# Designing a minibinder for a peptidoglycan endopeptidase

How does a small helical protein grip a surface that mixes nonpolar side chains, exposed backbone and charges? Nonpolar groups need close packing, while polar groups need partners to replace the water they lose. This site, on a peptidoglycan endopeptidase from Sphingomonadaceae, poses both problems across a helix, neighboring strands and loops.

Target sequence: MEEVLGRARALIGVRFRLHGRDPATGLDCVGLVALAIARPDVGPRGYALRMDDPMRAAGWAAAADLMAGTGAAGEIVLLRPAAGQLHLGIANGSGGIVHADAGLGRVVERPGPLPWPVLARWRIKGEG

Starting binder, 74 residues: NKEEEERYEYYKKNEKKYLEKIKKSLKDHGFSEKEIKKILDLLSKNFSVFIILAEAYEKFPEEFIEYVRRYVRN

The two are predicted to dock like this:
């Protein structure tokens, strides 16, 4: 868990880019999470986590062999910032997240409490 | 967060009920035994996945059926 959060924090300042998967050119929320969990090949093709369908996010988590989260730091957090929107971040352990923020144009750490509903939490196997 | 905890406890208490209802609905929609097993395996992958899918079944049953049909066909 500390390794996942540490990797996410190392990406703070990286430019936001819709569909971005490379920190040199930019990341979106999926790209940030993939790098934080050291699984850049993980996830369905493209858009599952940017659609308004939580079932696609659940399918991705199952395909990635993730475990249910417990509220700990370094977990993947699925959020609903608005109707028809899903978002991902890495839990910071204090009620906030590290995430790629489209509005700010870069990866930031947002302190808690989050103003959005949490739909799910996941953690990776073996890296805690 | 209290709302997250309440949602978790609701689905934990009702987990078996949802699995039985979903299994019956899948039979009624003509899914094969092999397809139903694959869908139930997905629902049992971890509890966060279960909550999302069970909630989708409850709130949007037609979208749920279409999603799992694509899942087993893919």
């Amino acid at each position: 868990m500390e390794e996942v959060l540490g990797r996410a924090r190392a990406l703070i300042g990286v430019r936001f880019r819709l569909h971005g998967r490379d920190p040199a050119t930019g990341l979106d929320c999926v790209g940030l999470v993939a790098l934080a969990i050291a699984r850049p090949d993980v996830g369905p093709r493209g858009y599952a986590l940017r659609m308004d369908d939580p079932m696609r996010a659940a399918g991705w988590a199952a395909a990635a062999d993730l475990m249910a989260g417990t509220g700990a730091a370094g977990e993947i957090v699925l959020l609903r910032p608005a109707a028809g929107q899903l978002h991902l971040g890495i839990a910071n352990g204090s009620g906030g997240i590290v995430h790629a923020d489209a509005g700010l144009g870069r990866v930031v750490e947002r302190p808690g409490p989050l103003p959005w509903p949490v739909l799910a939490r996941w953690r990776i196997k073996g890296e805690g | 967060n209290k709302e997250e905890e309440e949602r978790y406890e609701y689905y934990k208490k009702n987990e078996k009920k949802y699995l039985e209802k979903i299994k019956k609905s899948l039979k009624d929609h003509g899914f094969s035994e092999k397809e139903i097993k694959k869908i139930l395996d997905l629902l049992s992958k971890n509890f966060s996945v279960f909550i999302i899918l069970a909630e989708a079944y409850e709130k949007f049953p037609e979208e749920f059926i279409e999603y799992v049909r694509r899942y087993v066909r893919n």

All structures here are computed, as is every verdict on whether a mutation helps, hurts or preserves binding; nothing is measured. Each step mutates the template, the best binder so far, and is compared with it.

## Step 1: E4F+L42M+L53I

Binder E4, in helix 1, packs against target V118 and forms a salt bridge with target R121. Binder L42, in helix 2, grazes target A62, while L53, in helix 3, rests on target M55 and A58.

Predicted binding is sharply reduced, with no reliable pose. Phenylalanine cannot form the salt bridge, but any of the three mutations could be responsible.

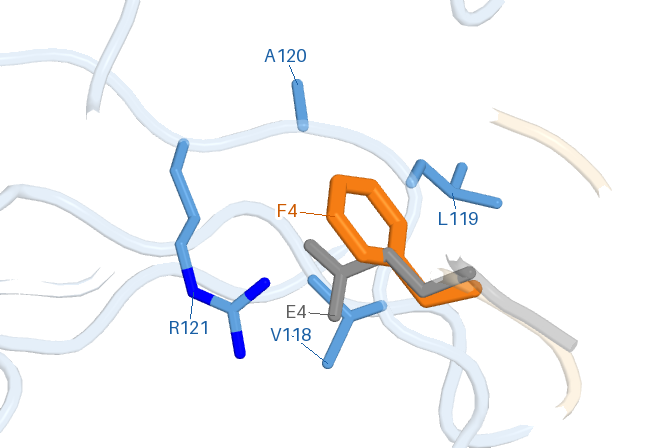
E4F beside target V118, L119, A120 and R121, with the old side chain gray, the new one orange and target residues blue. In every panel, a dashed line is a polar contact in that particular model; the text follows the consensus of the predictions, so the two can differ.

## Step 2: L53V

Binder L53 spans M55 and A58 on the target helix.

Valine is predicted to diminish binding. It keeps only target M55, which loses its packing with binder A56 and F64 and its backbone hydrogen bond with binder Y67. New contacts elsewhere apparently do not compensate, so leucine's reach may help seat this region.

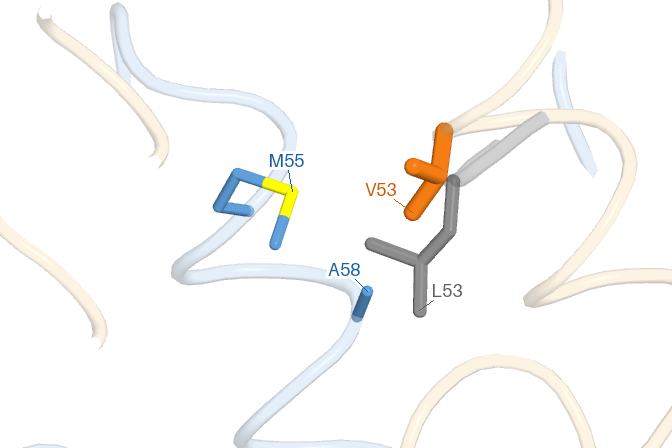
L53V with target M55 and A58.

## Step 3: E4W+L53K+F64I

Binder E4 pairs with target R121, and both L53 and F64, the latter in helix 4, lie against target M55.

This variant is a far poorer predicted binder, without a dependable pose. Removing a salt bridge and putting a charge into a nonpolar contact are both plausible costs.

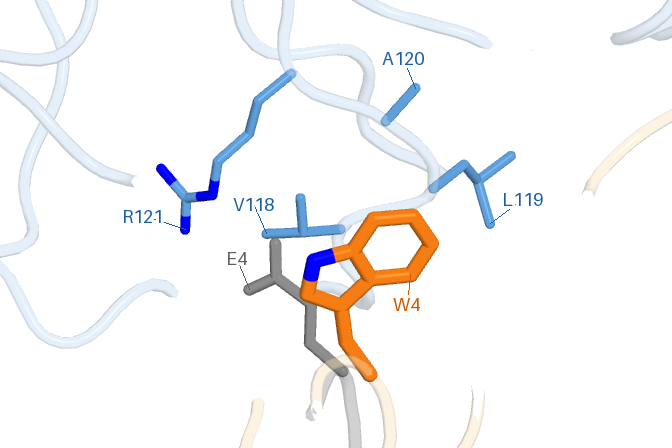
E4W, overlaid on the template's pose, with target V118, L119, A120 and R121.

## Step 4: E4K+F47L+E63S

Alongside the charge pair at binder E4, this step alters two marginal contacts: F47 in helix 3 with target A68, and E63 in helix 4 with target M55.

Predicted binding falls steeply, and no convincing complex emerges. Lysine might repel target R121, though its effect is not isolated.

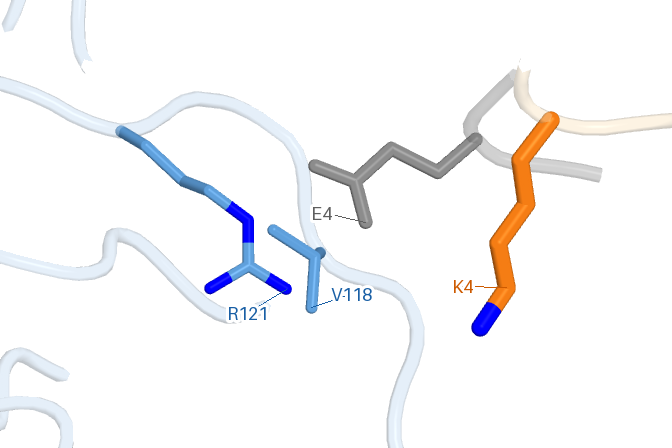
E4K, overlaid on the template's pose, with target V118 and R121.

## Step 5: L42I

Binder L42 only brushes target A62.

Its isomer is predicted to diminish binding greatly, leaving the pose uncertain. So faint a contact does not explain this. Isoleucine branches nearer the backbone and may disturb the binder's own helix packing.

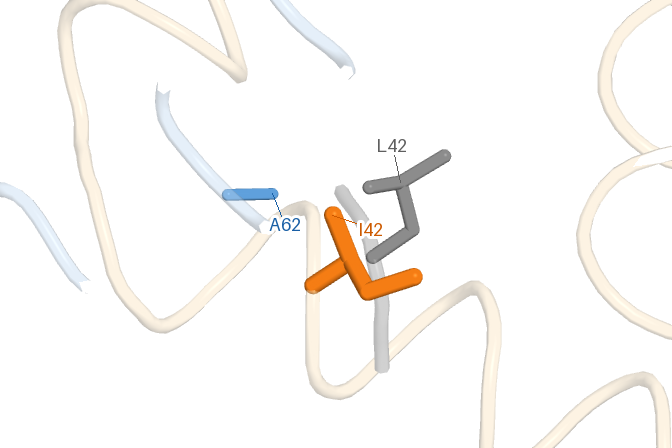
L42I near target A62.

## Step 6: S48A+V49I+Y67R

In binder helix 3, S48 packs on target A68 and W122 and hydrogen-bonds to the target R121 backbone, while V49 touches target A58 and W122. Binder Y67, in helix 4, lies against target M55 and R56 and hydrogen-bonds to the M55 backbone.

Predicted binding is improved, and this variant becomes the template.

Binder A48 keeps the packing without the hydrogen bond, and I49 extends to target A61 and A62. Binder R67 forms salt bridges with target D52 and D53, hydrogen-bonds to the D52 backbone and packs on D53 and M55. Nearby, binder I52 gains target L78 and L119 but leaves P54, and binder L42 gains target A58. Fuller packing and charge pairing could both help; this step cannot separate them.

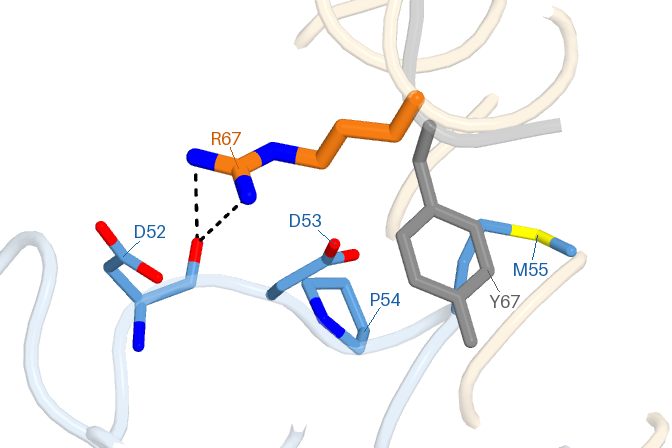
Y67R, with the old binder overlaid on the new pose, beside target D52, D53, P54 and M55.

## Step 7: R7G+I52S+L53V

Binder R7, in helix 1, packs on target L119 and hydrogen-bonds to its backbone. In helix 3, I52 sits among target A58, L78, L119 and W122, and L53 covers target P54, M55 and A58.

The result is a much poorer predicted binder with no trustworthy pose. All three side chains shrink, probably stripping away packing, and glycine may also loosen the helix.

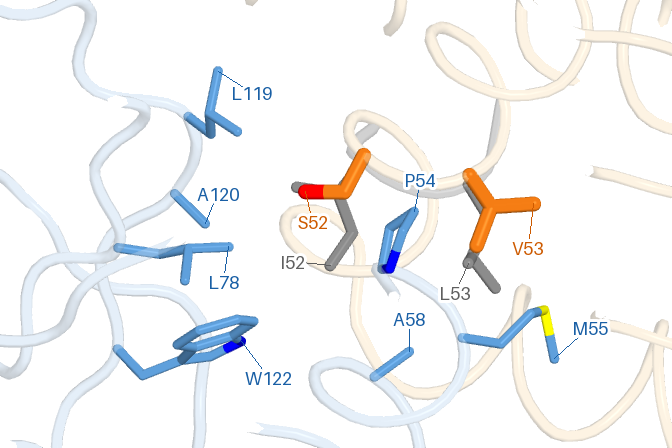
I52S and L53V, overlaid on the template's pose, with target P54, M55, A58, L78, L119 and W122.

## Step 8: I52L+L53M+F64W

Binder I52 and L53 cover the nonpolar patch around target A58, while F64 now skims target M55.

Together these mutations are predicted to diminish binding. Binder L52 adds target P54, M53 loses it, and W64 finds no steady partner. Binder K59 also approaches target R80, a like charge. Altered fit or repulsion may be the cost, even though all three replacements are hydrophobic.

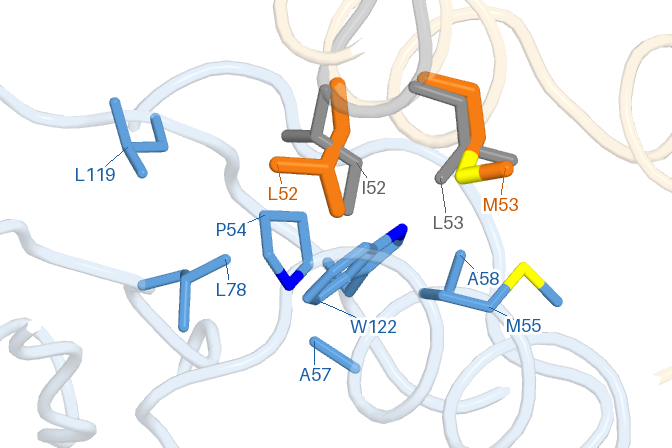
I52L and L53M with target P54, M55, A58, L78, L119 and W122.

## Step 9: L42Y+E55N+R67Q

Binder L42 packs on target A58, E55 in helix 3 grazes target L119, and R67 pairs with target D52 and D53.

Predicted binding is heavily reduced, and the pose is unresolved. Tyrosine may crowd position 42 and glutamine cannot form salt bridges, but neither is an established cause.

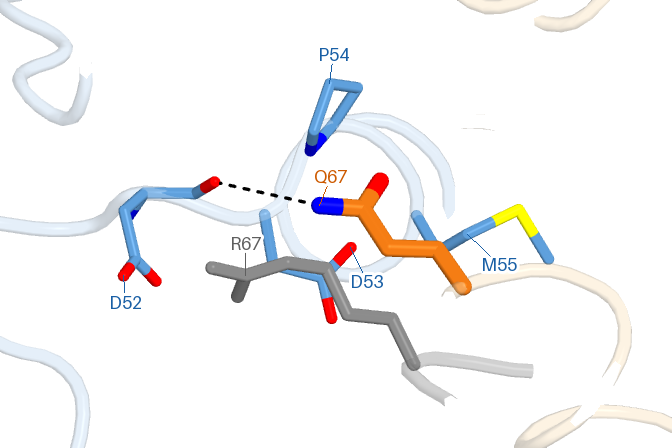
R67Q with target D52, D53, P54 and M55.

## Step 10: E63D

Binder E63 has no stable contact with the target in this template.

Shortening it by one methylene gives a far poorer predicted binder, lacking a credible pose. The contacts offer no explanation, though aspartate's weaker preference for helices could matter.

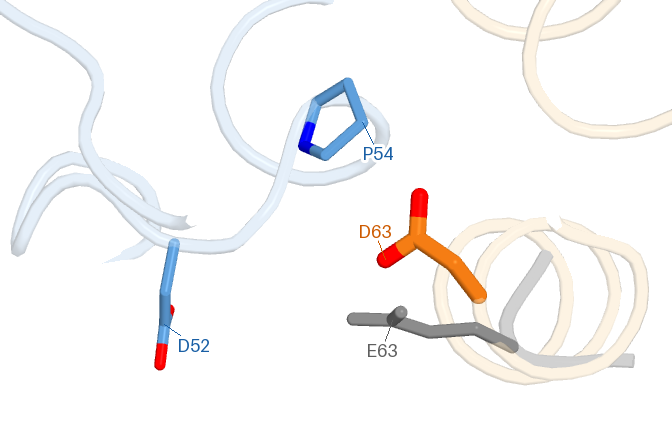
E63D, overlaid on the template's pose, with target D52 and P54.

## Step 11: E4H+L42F+L53M

Binder E4 lies against target V118 and R121, pairing with the arginine's charge. Binder L42 and L53 both touch target A58.

This combination is predicted to diminish binding severely, and it yields no clear pose. A lost salt bridge or crowding near target A58 could each contribute.

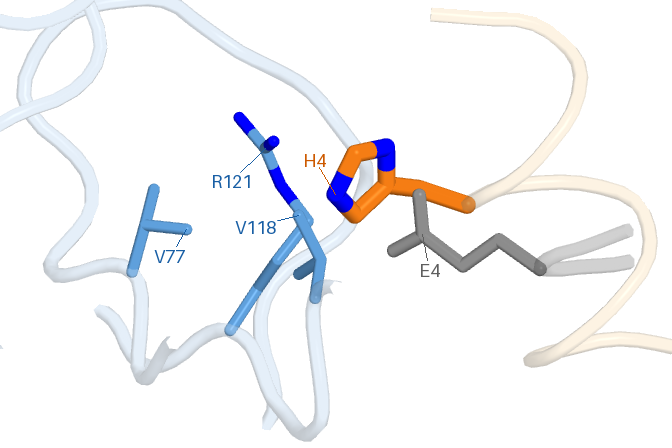
E4H with target V77, V118 and R121.

## Step 12: I49V

Binder I49 contacts target A58, A61, A62 and W122.

Restoring valine makes a much poorer predicted binder. It keeps target A58 and W122 but loses A61 and A62. This isolates one mutation from step 6 and suggests that isoleucine's extra carbon fills valuable space beside the small alanines.

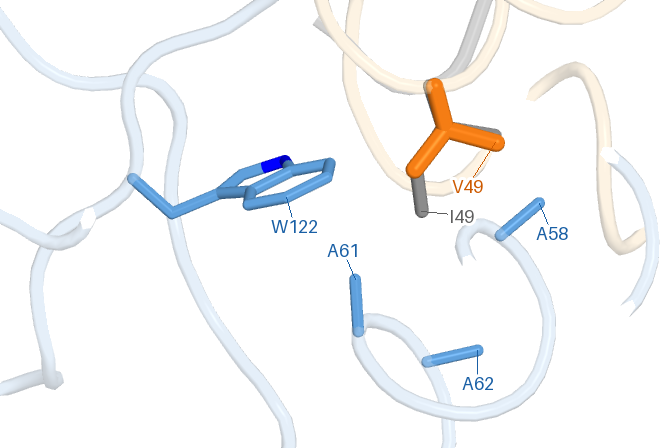
I49V with target A58, A61, A62 and W122.

## Step 13: V68L

Binder V68, in helix 4, packs against target M55.

With leucine, predicted binding drops sharply and no pose is well supported. The longer side chain may crowd the methionine or the binder's own core.

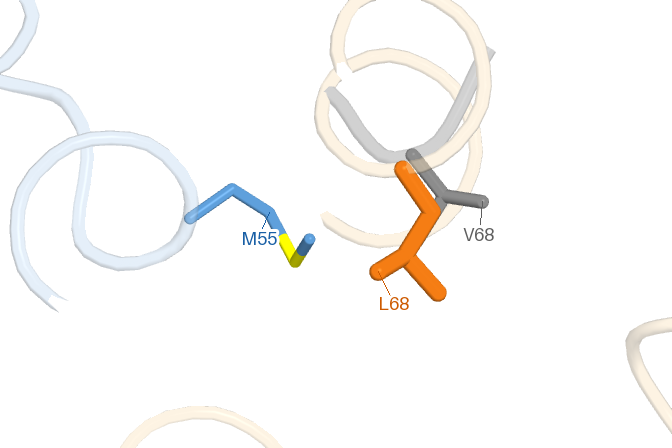
V68L, overlaid on the template's pose, with target M55.

## Step 14: R67S

Binder R67 makes salt bridges to target D52 and D53, hydrogen-bonds to the D52 backbone and touches target M55.

Serine is predicted to boost binding, and this variant is the new template.

Binder S67 keeps only the contact with target M55. However, binder R70 now pairs with target D53, and binder I39 joins the packing on target M55 as V68 leaves it. A small residue may let its neighbors settle more favorably. The arginine's salt bridges appear dispensable, so their loss alone is unlikely to explain step 9.

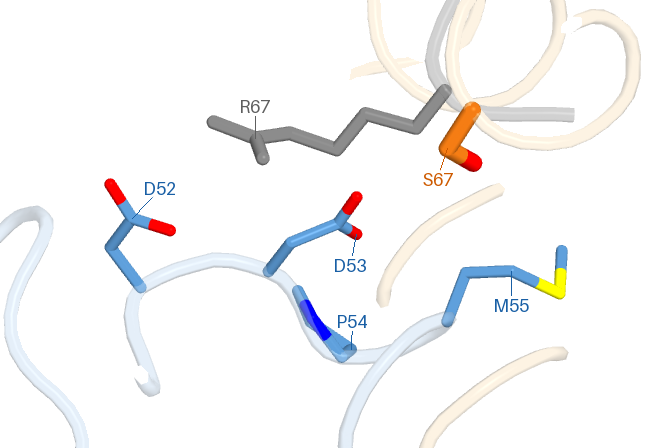
R67S with target D52, D53, P54 and M55.

## Step 15: I52L

Binder I52 nestles among target A58, L78, L119 and W122.

Predicted binding is essentially unchanged, so the template keeps isoleucine. Leucine retains all four partners and adds target P54, while binder E4 and I39 each lose a packing contact. Either isomer seems to fit, which points toward L53M or F64W in step 8, although that template differed.

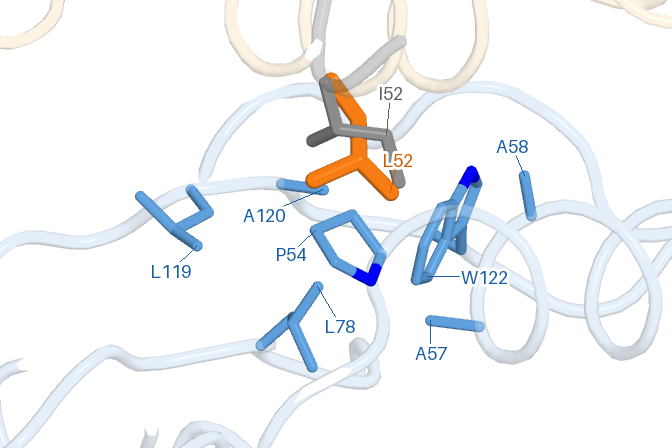
I52L with target P54, A58, L78, L119 and W122.

## Step 16: E4H

Binder E4 still packs on target V118 and R121 and forms the salt bridge.

Histidine alone is predicted to diminish binding greatly. It scarcely reaches target V118 and loses R121. The charge pair probably anchors helix 1, consistent with the poor predictions for every variant that replaces E4.

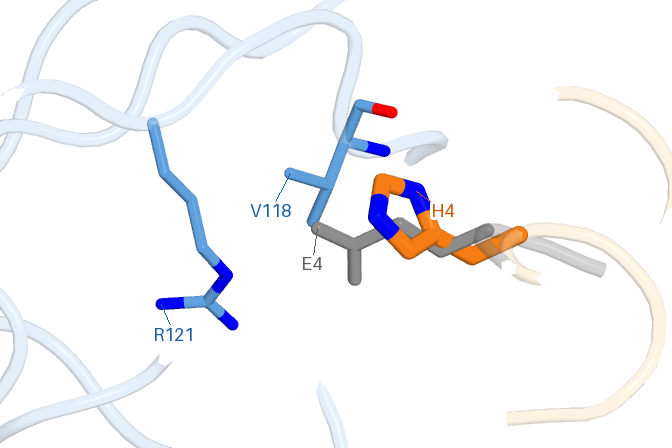
E4H with target V118 and R121.

## Step 17: A56F

Binder A56, in helix 3, touches target P54.

Predicted binding stays about level, and the template is retained. Phenylalanine contacts the same proline and finds no further partner, suggesting room for bulk but little reward for it.

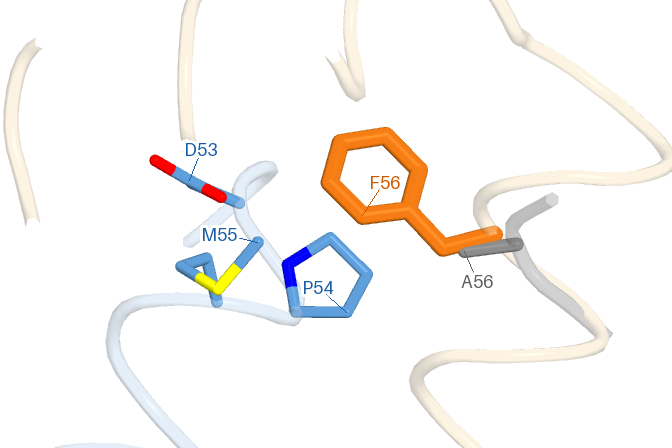
A56F with target D53, P54 and M55.

## What this target wants from a binder

The best design comes from step 14. It carries S48A+V49I+Y67S relative to the start and is a far better predicted binder.

Final sequence: NKEEEERYEYYKKNEKKYLEKIKKSLKDHGFSEKEIKKILDLLSKNFAIFIILAEAYEKFPEEFIESVRRYVRN

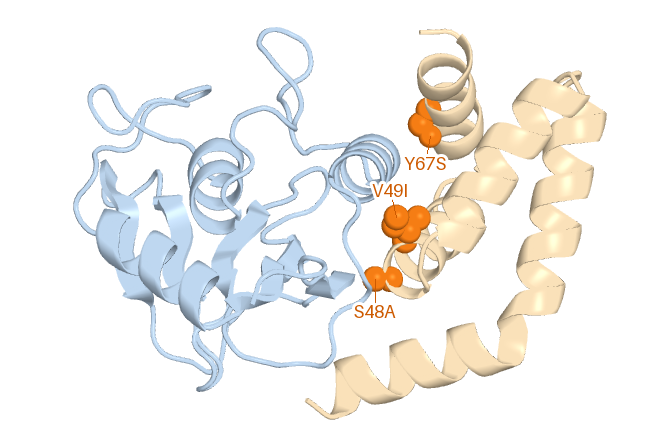
The final complex, with the target pale blue, the binder pale orange and side chains that differ from the start as orange spheres.

The predictions favor a closely fitted nonpolar center on binder helix 3: isoleucine at 49 against target A58, A61, A62 and W122, isoleucine or leucine at 52 reaching target L78 and L119, and leucine at 53 across target M55 and A58. Alanine suits 48, although it was never tested alone.

Around that center, they favor glutamate at binder position 4 facing target R121, and serine over arginine at 67. The modelled rim also includes salt bridges from binder K45 and R70 to target D65 and D53, and hydrogen bonds from binder R7 to target L119 and from binder N46 to target L66 and W122. These contacts were not tested individually.

The predictions argue against removing the acid at binder position 4 or shortening 49 or 53, and extra bulk at 56 brings no gain. They also disfavor L42I, E63D and V68L, so even conservative mutations at the edge of this interface call for caution.